The target is a small DUF1127 domain-containing protein from Rhodobacterales. Its site is a mostly helical surface, with leucines, isoleucines and alanines set among acidic side chains and a few loop residues. The binder is a nanobody, numbered sequentially along its chain. All structures and outcomes here are computed, not measured.

Target sequence: MAFTVSTPSIFRPTFADILRAKFDDVKTAIAQRRTYKATFNELAVLSNRELADLGIFRCDIKRIALEAAYGA

Starting nanobody: QVQLQESGGGLVQAGGSLRLSCAASGSPLHAVIVTWYRQAPGKQREWVATMIGEYYMQYASSVEGRFTLSRDNAKNTVYLQMNSLKPEDTAVYYCNLRQNGREYWGQGTQVTVSS

Structure prediction before any mutation:
Amino acid sequence: MAFTVSTPSIFRPTFADILRAKFDDVKTAIAQRRTYKATFNELAVLSNRELADLGIFRCDIKRIALEAAYGA
Amino acid sequence: QVQLQESGGGLVQAGGSLRLSCAASGSPLHAVIVTWYRQAPGKQREWVATMIGEYYMQYASSVEGRFTLSRDNAKNTVYLQMNSLKPEDTAVYYCNLRQNGREYWGQGTQVTVSS
Repeated sequence: MAFTVSTPSIFRPTFADILRAKFDDVKTAIAQRRTYKATFNELAVLSNRELADLGIFRCDIKRIALEAAYGA
Repeated sequence: QVQLQESGGGLVQAGGSLRLSCAASGSPLHAVIVTWYRQAPGKQREWVATMIGEYYMQYASSVEGRFTLSRDNAKNTVYLQMNSLKPEDTAVYYCNLRQNGREYWGQGTQVTVSS
């Protein structure tokens, strides 16, 4: 038995698609901020010797925590 | 309590590749510091690479460009991909995890690179 024909679909973003995308953006931002805070706190409690063992200066911990959480 | 299990070590010829795994149990790998160290016989333990969170990686100059860190959060595992291996990379490799002010060590996995 032969199967027939598919029809082309026309892309139409819905209001629900737009809202879901906005909600996902908010969820991502919350998670990234949470990761930043946790990472900063883990680095901030280390001694200068412990930071040096990781190749990190204390003056860089904020920059490193931002990079660890946000990727840039 | 967190337990770490290293695996993936073995014997390989120079120029070859190995992938080490550090699997954690007892806690998710969220916002943690994962570090690989190595120790050759008769030498002090040497820092190799550090992963902080999901996106920050730093490597010792002796391995930069050859070793790559990655993670799989679903398997709660950190990987060290070791390419272009040299005889001087021969050592026991240890995974270290820092989380919530506590430090955890794995048992180590032997990597041997023959010439």

Each trial makes substitutions in the working design, the best nanobody so far.

## Trial 1: R98I + E103Q

In CDR3, R98 lies against target L46 and forms a salt bridge with target E50, while binder E103 has no steady partner. With R98I + E103Q, the binder is predicted to rank alongside the working design, which stands. I98 meets target L46 and L54, and Q103 grazes target E50. Hydrophobic contact may make up for the lost charge pair.

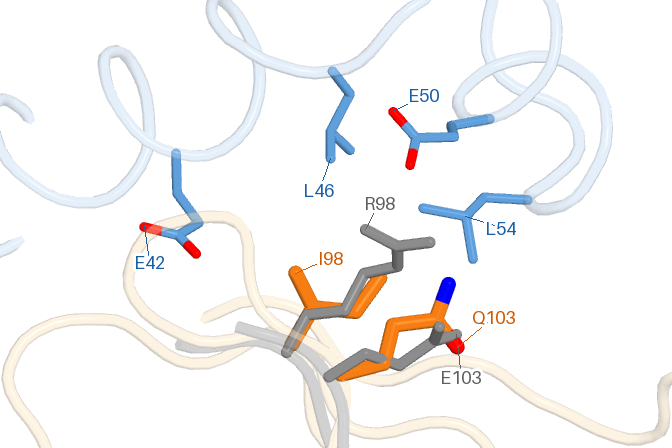
R98I + E103Q, with old side chains gray, new ones orange, and target E42, L46, E50 and L54 blue. These views use one predicted model apiece and draw its polar contacts as dashes; the discussion ignores those that don't recur across predictions.

## Trial 2: A31P + Q58R

A31 in CDR1 rests on target A38, and Q58 in CDR2 hydrogen-bonds to the backbone of target G55. Predicted affinity is unaltered, and neither substitution is kept. P31 adds contact with target T35, while R58 gives up the bond and only brushes target E67, so a gain and a loss may cancel.

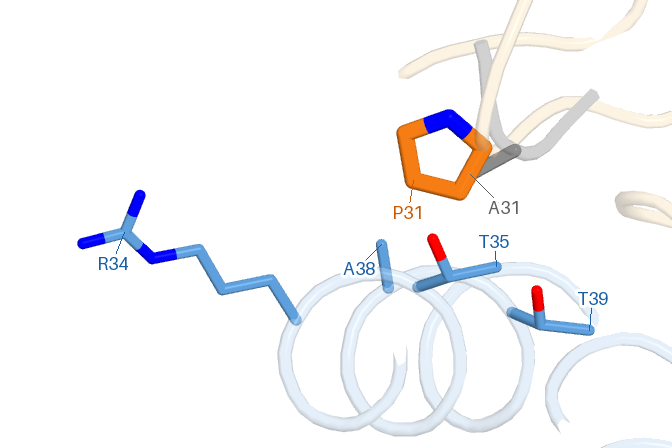
A31P beside target R34, T35, A38 and T39.

## Trial 3: E54L

E54 in CDR2 scarcely reaches target A68. E54L is expected to leave affinity intact and is not adopted. The leucine makes a backbone hydrogen bond with target A68, but its hydrophobic side chain apparently finds little to do.

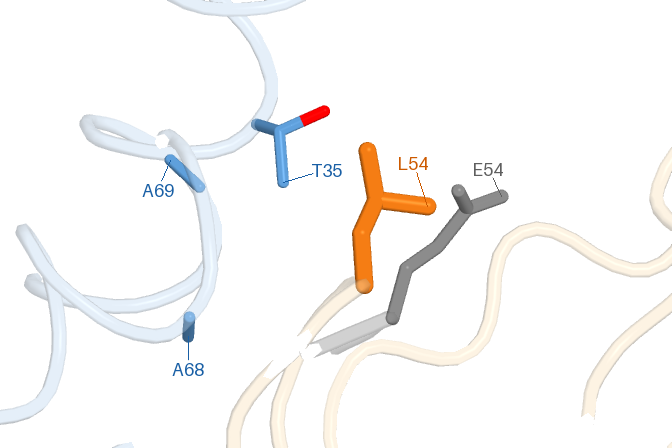
E54L beside target T35, A68 and A69.

## Trial 4: Q58I + R98T

Binder Q58 bonds to the backbone of target G55, and binder R98 engages target L46 and E50. Predicted binding deteriorates, so the working design stays. The complex cannot be placed reliably. Losing both polar interactions could be the cost, but the substitutions cannot be judged separately.

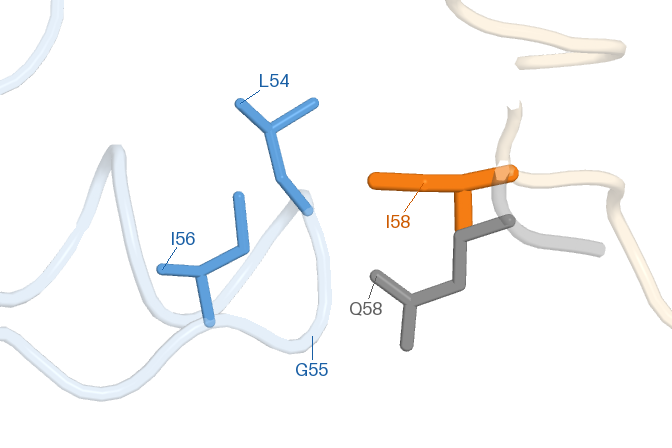
Q58I beside target L54, G55 and I56.

## Trial 5: T50L

T50 in CDR2 lightly touches target L54. The T50L variant is modelled to bind no differently and is set aside. The leucine only skims target L54 and I56, probably burying too little surface to matter.

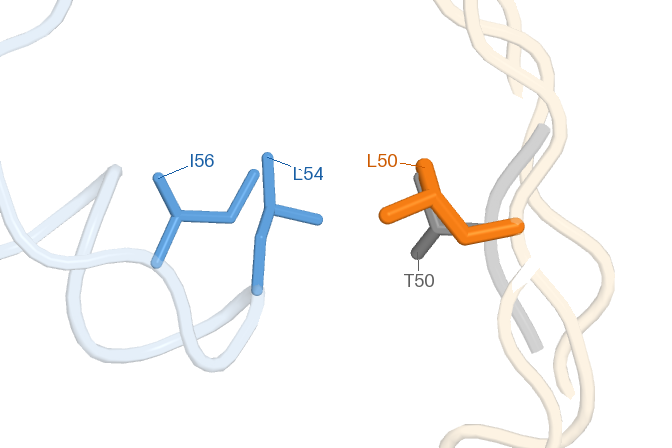
T50L beside target L54 and I56.

## Trial 6: E54D

Binder E54, in marginal contact with target A68, is shortened with its charge preserved. The prediction is a probably neutral change, and it is not kept. D54 makes the same backbone bond to target A68 as leucine did, suggesting that this bond adds little.

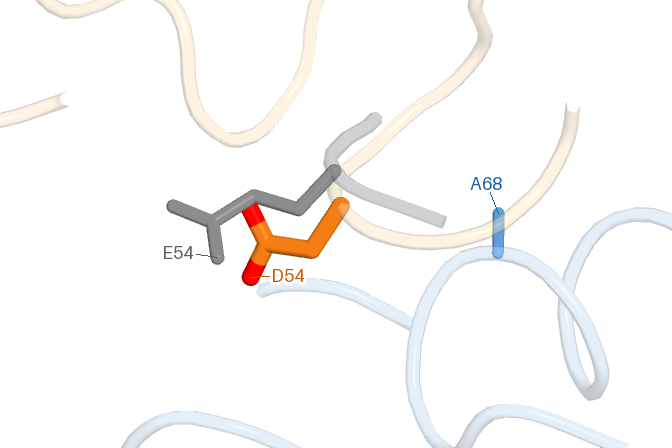
E54D beside target A68.

## Trial 7: R98L

Leucine replaces binder R98, the partner of target L46 and E50. With R98L, the binder is predicted to rank below the working design, so arginine stays. No dependable pose emerges. The lost salt bridge is a tempting explanation, but isoleucine was tolerated here alongside E103Q, so side-chain shape or that accompanying substitution may matter too.

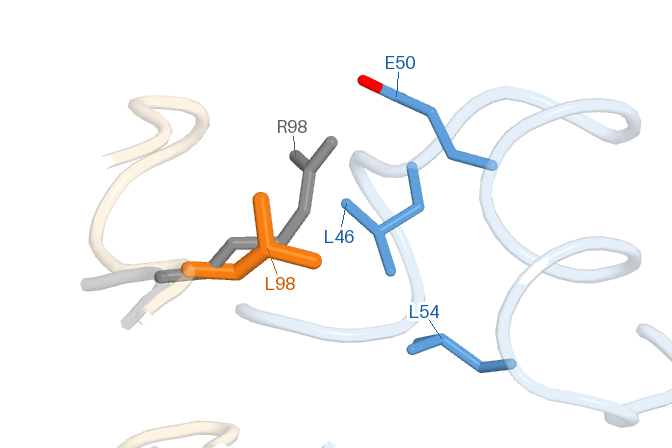
R98L beside target L46, E50 and L54.

## Trial 8: Y55F + Y56F

In CDR2, Y55 covers target A68, A69 and G71 and shares a backbone hydrogen bond with that A68. Binder Y56 lies on target I64, E67 and A68. Computed affinity is unaltered, and the tyrosines stay. Both phenylalanines preserve the packing, with F55 adding target Y70 but losing the backbone bond. The rings seem to matter more than their hydroxyls.

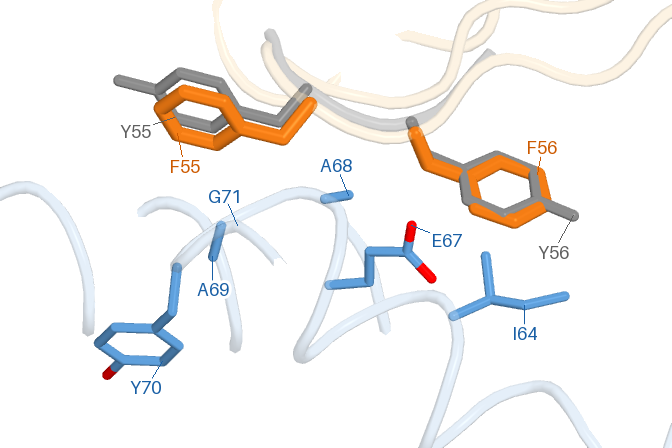
Y55F + Y56F beside target I64, E67, A68, A69, Y70 and G71.

## Trial 9: I52R

I52 in CDR2 sits against target L43. I52R is expected to leave affinity where it is and is not carried forward. R52 contacts target T39 and A68, hydrogen-bonds to that threonine and forms a salt bridge with target E42. However, binder Q58 and N100 lose their bonds to target G55 and E42 respectively, which plausibly offsets the gain.

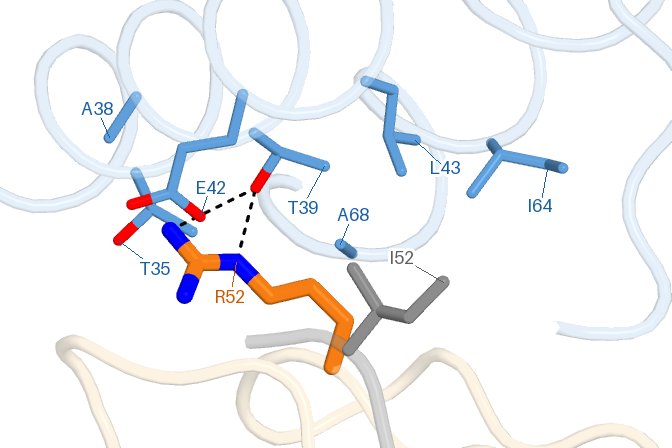
I52R among target T39, E42, L43, A68 and their neighbours.

## Trial 10: P28V + G53A

P28 in CDR1 has no steady target contact, and G53 in CDR2 just reaches target A68. Predicted binding improves, and this becomes the working design. V28 still has no partner, but A53 settles against target A68, and binder H30 picks up target T35. The added methyl may fill a small gap or steady the loop, though P28V could contribute indirectly.

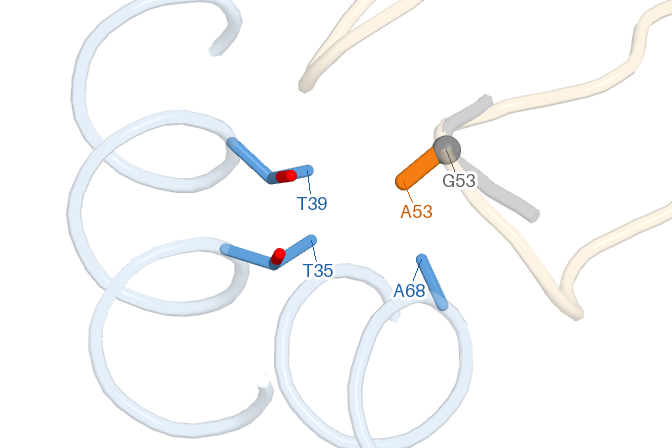
G53A beside target T35, T39 and A68.

## Trial 11: I33L + T50R

I33 in CDR1 contacts target L43 and L54, and binder T50 grazes the latter. This variant is predicted to bind far worse and is dropped. There is no trustworthy pose to read. Since leucine was tolerated at binder position 50, I suspect the long, charged arginine beside a hydrophobic patch, the altered branching at position 33, or both.

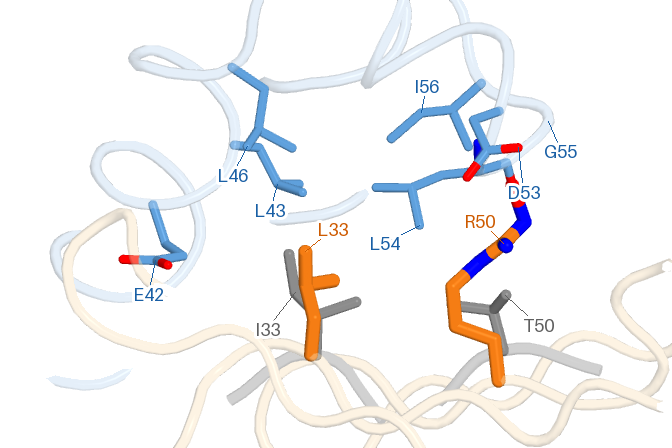
I33L + T50R beside target E42, L43, L46 and D53 through I56.

## Trial 12: Q58N + E103Q

Binder Q58 bonds to the backbone of target G55, while binder E103 makes no lasting contact. The prediction is a probably better binder, and both substitutions enter the working design. N58 keeps the bond, Q103 remains unengaged, and binder Y56 gains target I56. A shorter amide may fit more closely, and removing a negative charge may suit this acidic site, but neither effect is isolated.

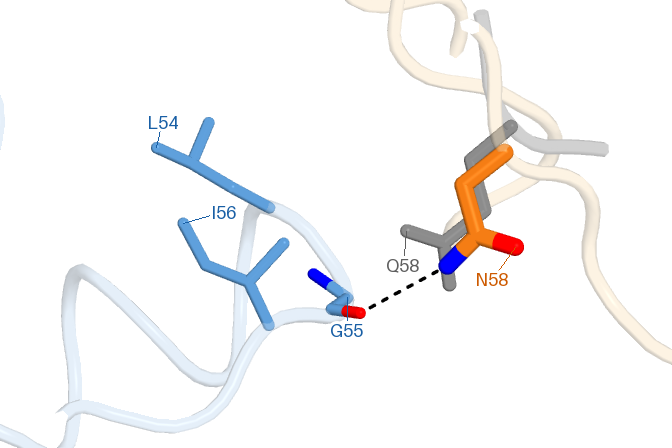
Q58N beside target L54, G55 and I56.

## Trial 13: E54P

Binder E54 now shares a backbone hydrogen bond with target A68. With E54P, the binder is predicted to rank above the working design and replaces it. Proline loses that bond and only brushes target T35, A68 and A69. Binder I52 gains target T39 and binder R98 gains target L54, while binder A53 and Y56 ease off target A68 and I56 respectively. Proline restricts the backbone, so it may hold CDR2 in a shape that suits the site.

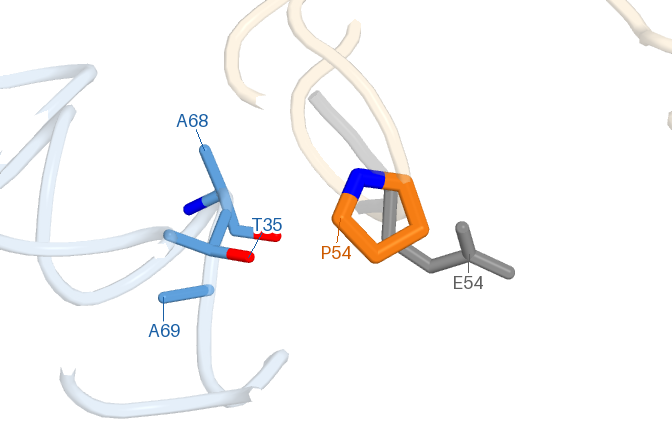
E54P beside target T35, A68 and A69.

## Trial 14: A53G + P54E

Binder A53 and P54 both skim target T35 and A68, and the proline also reaches target A69. Predicted affinity is compromised, so this return to the starting residues is discarded. Both graze target A68. Binder N58 recovers a bond to target G55, but binder I52 loses target T39 and binder Y55 loses its backbone bond to target A68. A looser loop could account for this.

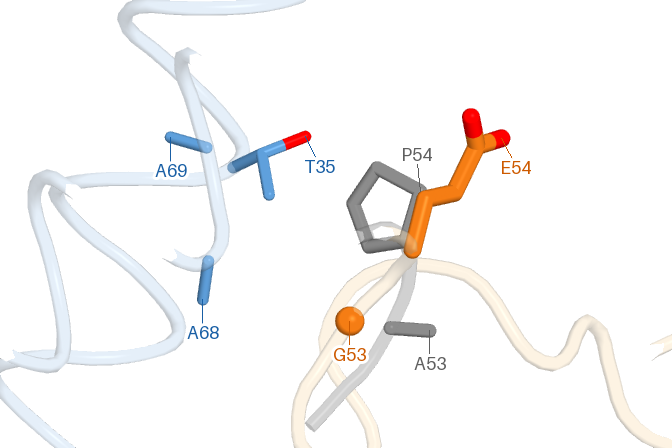
A53G + P54E beside target T35, A68 and A69.

## Trial 15: A53G + P54L

The same binder pair, lightly touching target T35 and A68, becomes glycine and leucine. This is expected to lower affinity sharply and is rejected. G53 brushes target A68, and the leucine makes a backbone bond to it. These contacts do not explain so large a drop, which may again reflect lost loop rigidity.

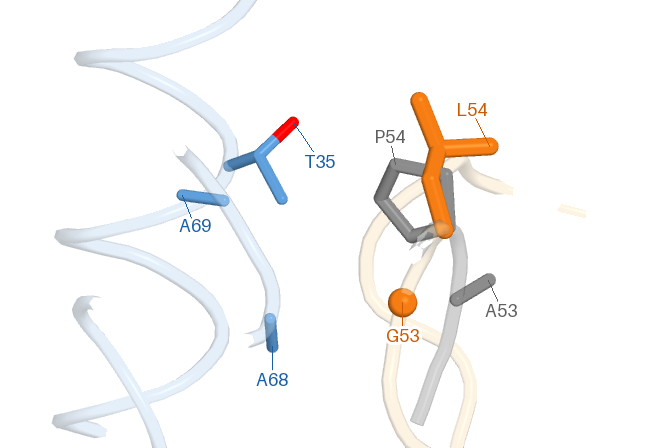
A53G + P54L beside target T35, A68 and A69.

## Trial 16: P54G + N58Q

Binder P54 grazes target T35, A68 and A69, and binder N58 now only just meets target G55. Modelled binding deteriorates greatly, and the working design stands. G54 has no steady contact, while Q58 still brushes target G55. Binder I52 loses target T39 and A68, and binder Y55 loses its backbone bond. Glycine's flexibility may unsettle its neighbours, though N58Q could share the blame.

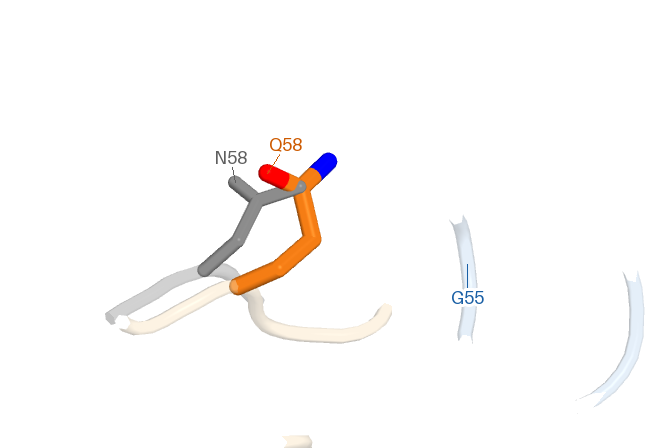
N58Q beside target G55.

## Trial 17: A31L + P54G

Binder A31 nestles against target A38 and T39, while binder P54 skims target T35, A68 and A69. The variant is predicted to bind far worse and is not kept. Neither new residue holds a contact. Binder V32 moves onto target A38, T39 and E42, and framework Y37 and W47 lose contacts along target D53 to G55. Extra bulk and a freer CDR2 may together shift the whole pose.

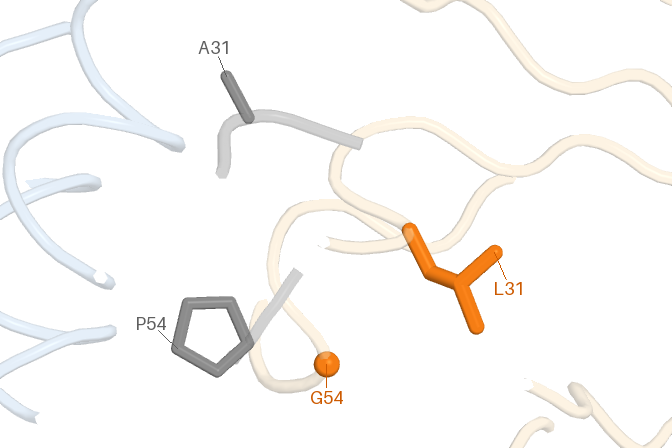
A31L + P54G, with the old binder laid onto the new pose and no target residue close enough to draw.

## Trial 18: H30P

H30 in CDR1 leans on target R34. The prediction is a probably neutral change, and histidine stays. P30 has no steady partner, so the histidine's contact appears dispensable.

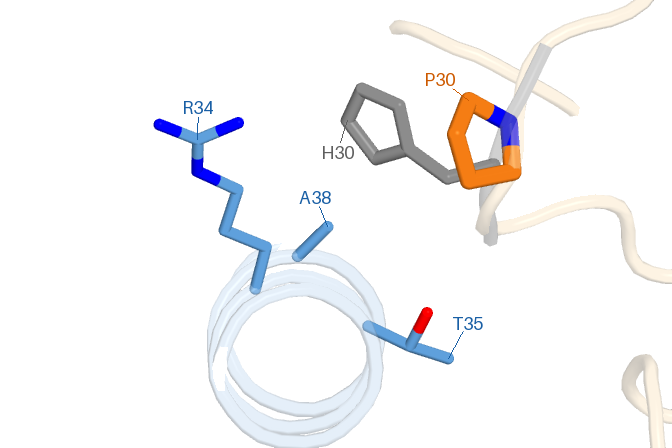
H30P beside target R34, T35 and A38.

## Trial 19: Y56L + N100Y

Binder Y56 covers target I64, E67 and A68, and N100 in CDR3 bonds through its backbone to target E42. With Y56L + N100Y, the binder is predicted to rank far below the working design, which is retained. The pose is too uncertain to assign contacts. Leucine may fail to replace the broad ring, or the new tyrosine may crowd CDR3.

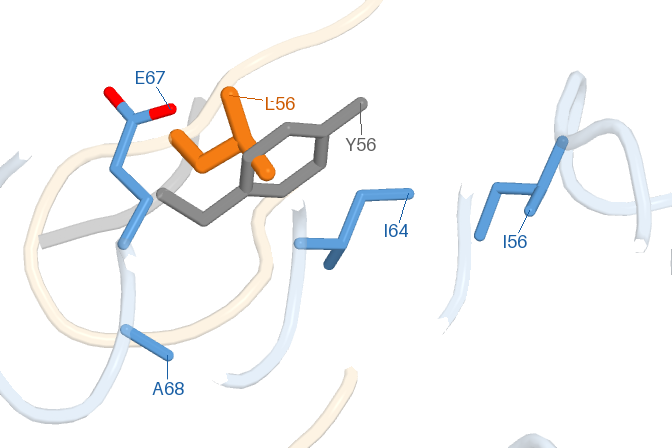
Y56L beside target I56, I64, E67 and A68.

## The resulting design

The best design is the one from trial 13, carrying P28V + G53A + E54P + Q58N + E103Q. It is predicted to bind far better than the start, and its interface is modelled with confidence.

Final nanobody: QVQLQESGGGLVQAGGSLRLSCAASGSVLHAVIVTWYRQAPGKQREWVATMIAPYYMNYASSVEGRFTLSRDNAKNTVYLQMNSLKPEDTAVYYCNLRQNGRQYWGQGTQVTVSS

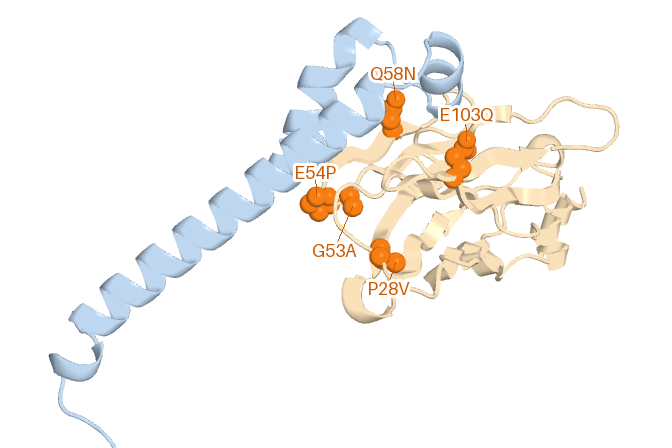
The whole final complex, with the target pale blue, the binder pale orange and side chains that differ from the start as orange spheres.

## What this target wants

The predictions favor hydrophobic packing edged with hydrogen bonds that involve backbone. Binder I33, T35, W47 and R98 gather around target L54, while binder Y37, W47 and T50 bond to the target backbone at D53 and L54. Binder I52 spans target T39, L43 and A68, and the backbones of binder N100 and G101 engage target E42. Aromatic rings at binder 55 and 56, either tyrosine or phenylalanine, cover the target's C-terminal end.

Within the binder, proline at 54 is the only substitution shown to help on its own, probably by shaping CDR2. Alanine at 53 and asparagine at 58 are favored in company with V28 and Q103 respectively. A compact residue suits position 31, and arginine is the safer choice at 98, where leucine alone lowers predicted affinity.

The predictions argue against replacing the binder's P54, particularly in combinations that put glycine into that loop. They also warn, from paired substitutions only, against bulk at 31, I33L with arginine at 50, and losing the ring at 56 while enlarging 100. An added hydrogen bond or salt bridge is worth little if the rest of the interface must give something up for it.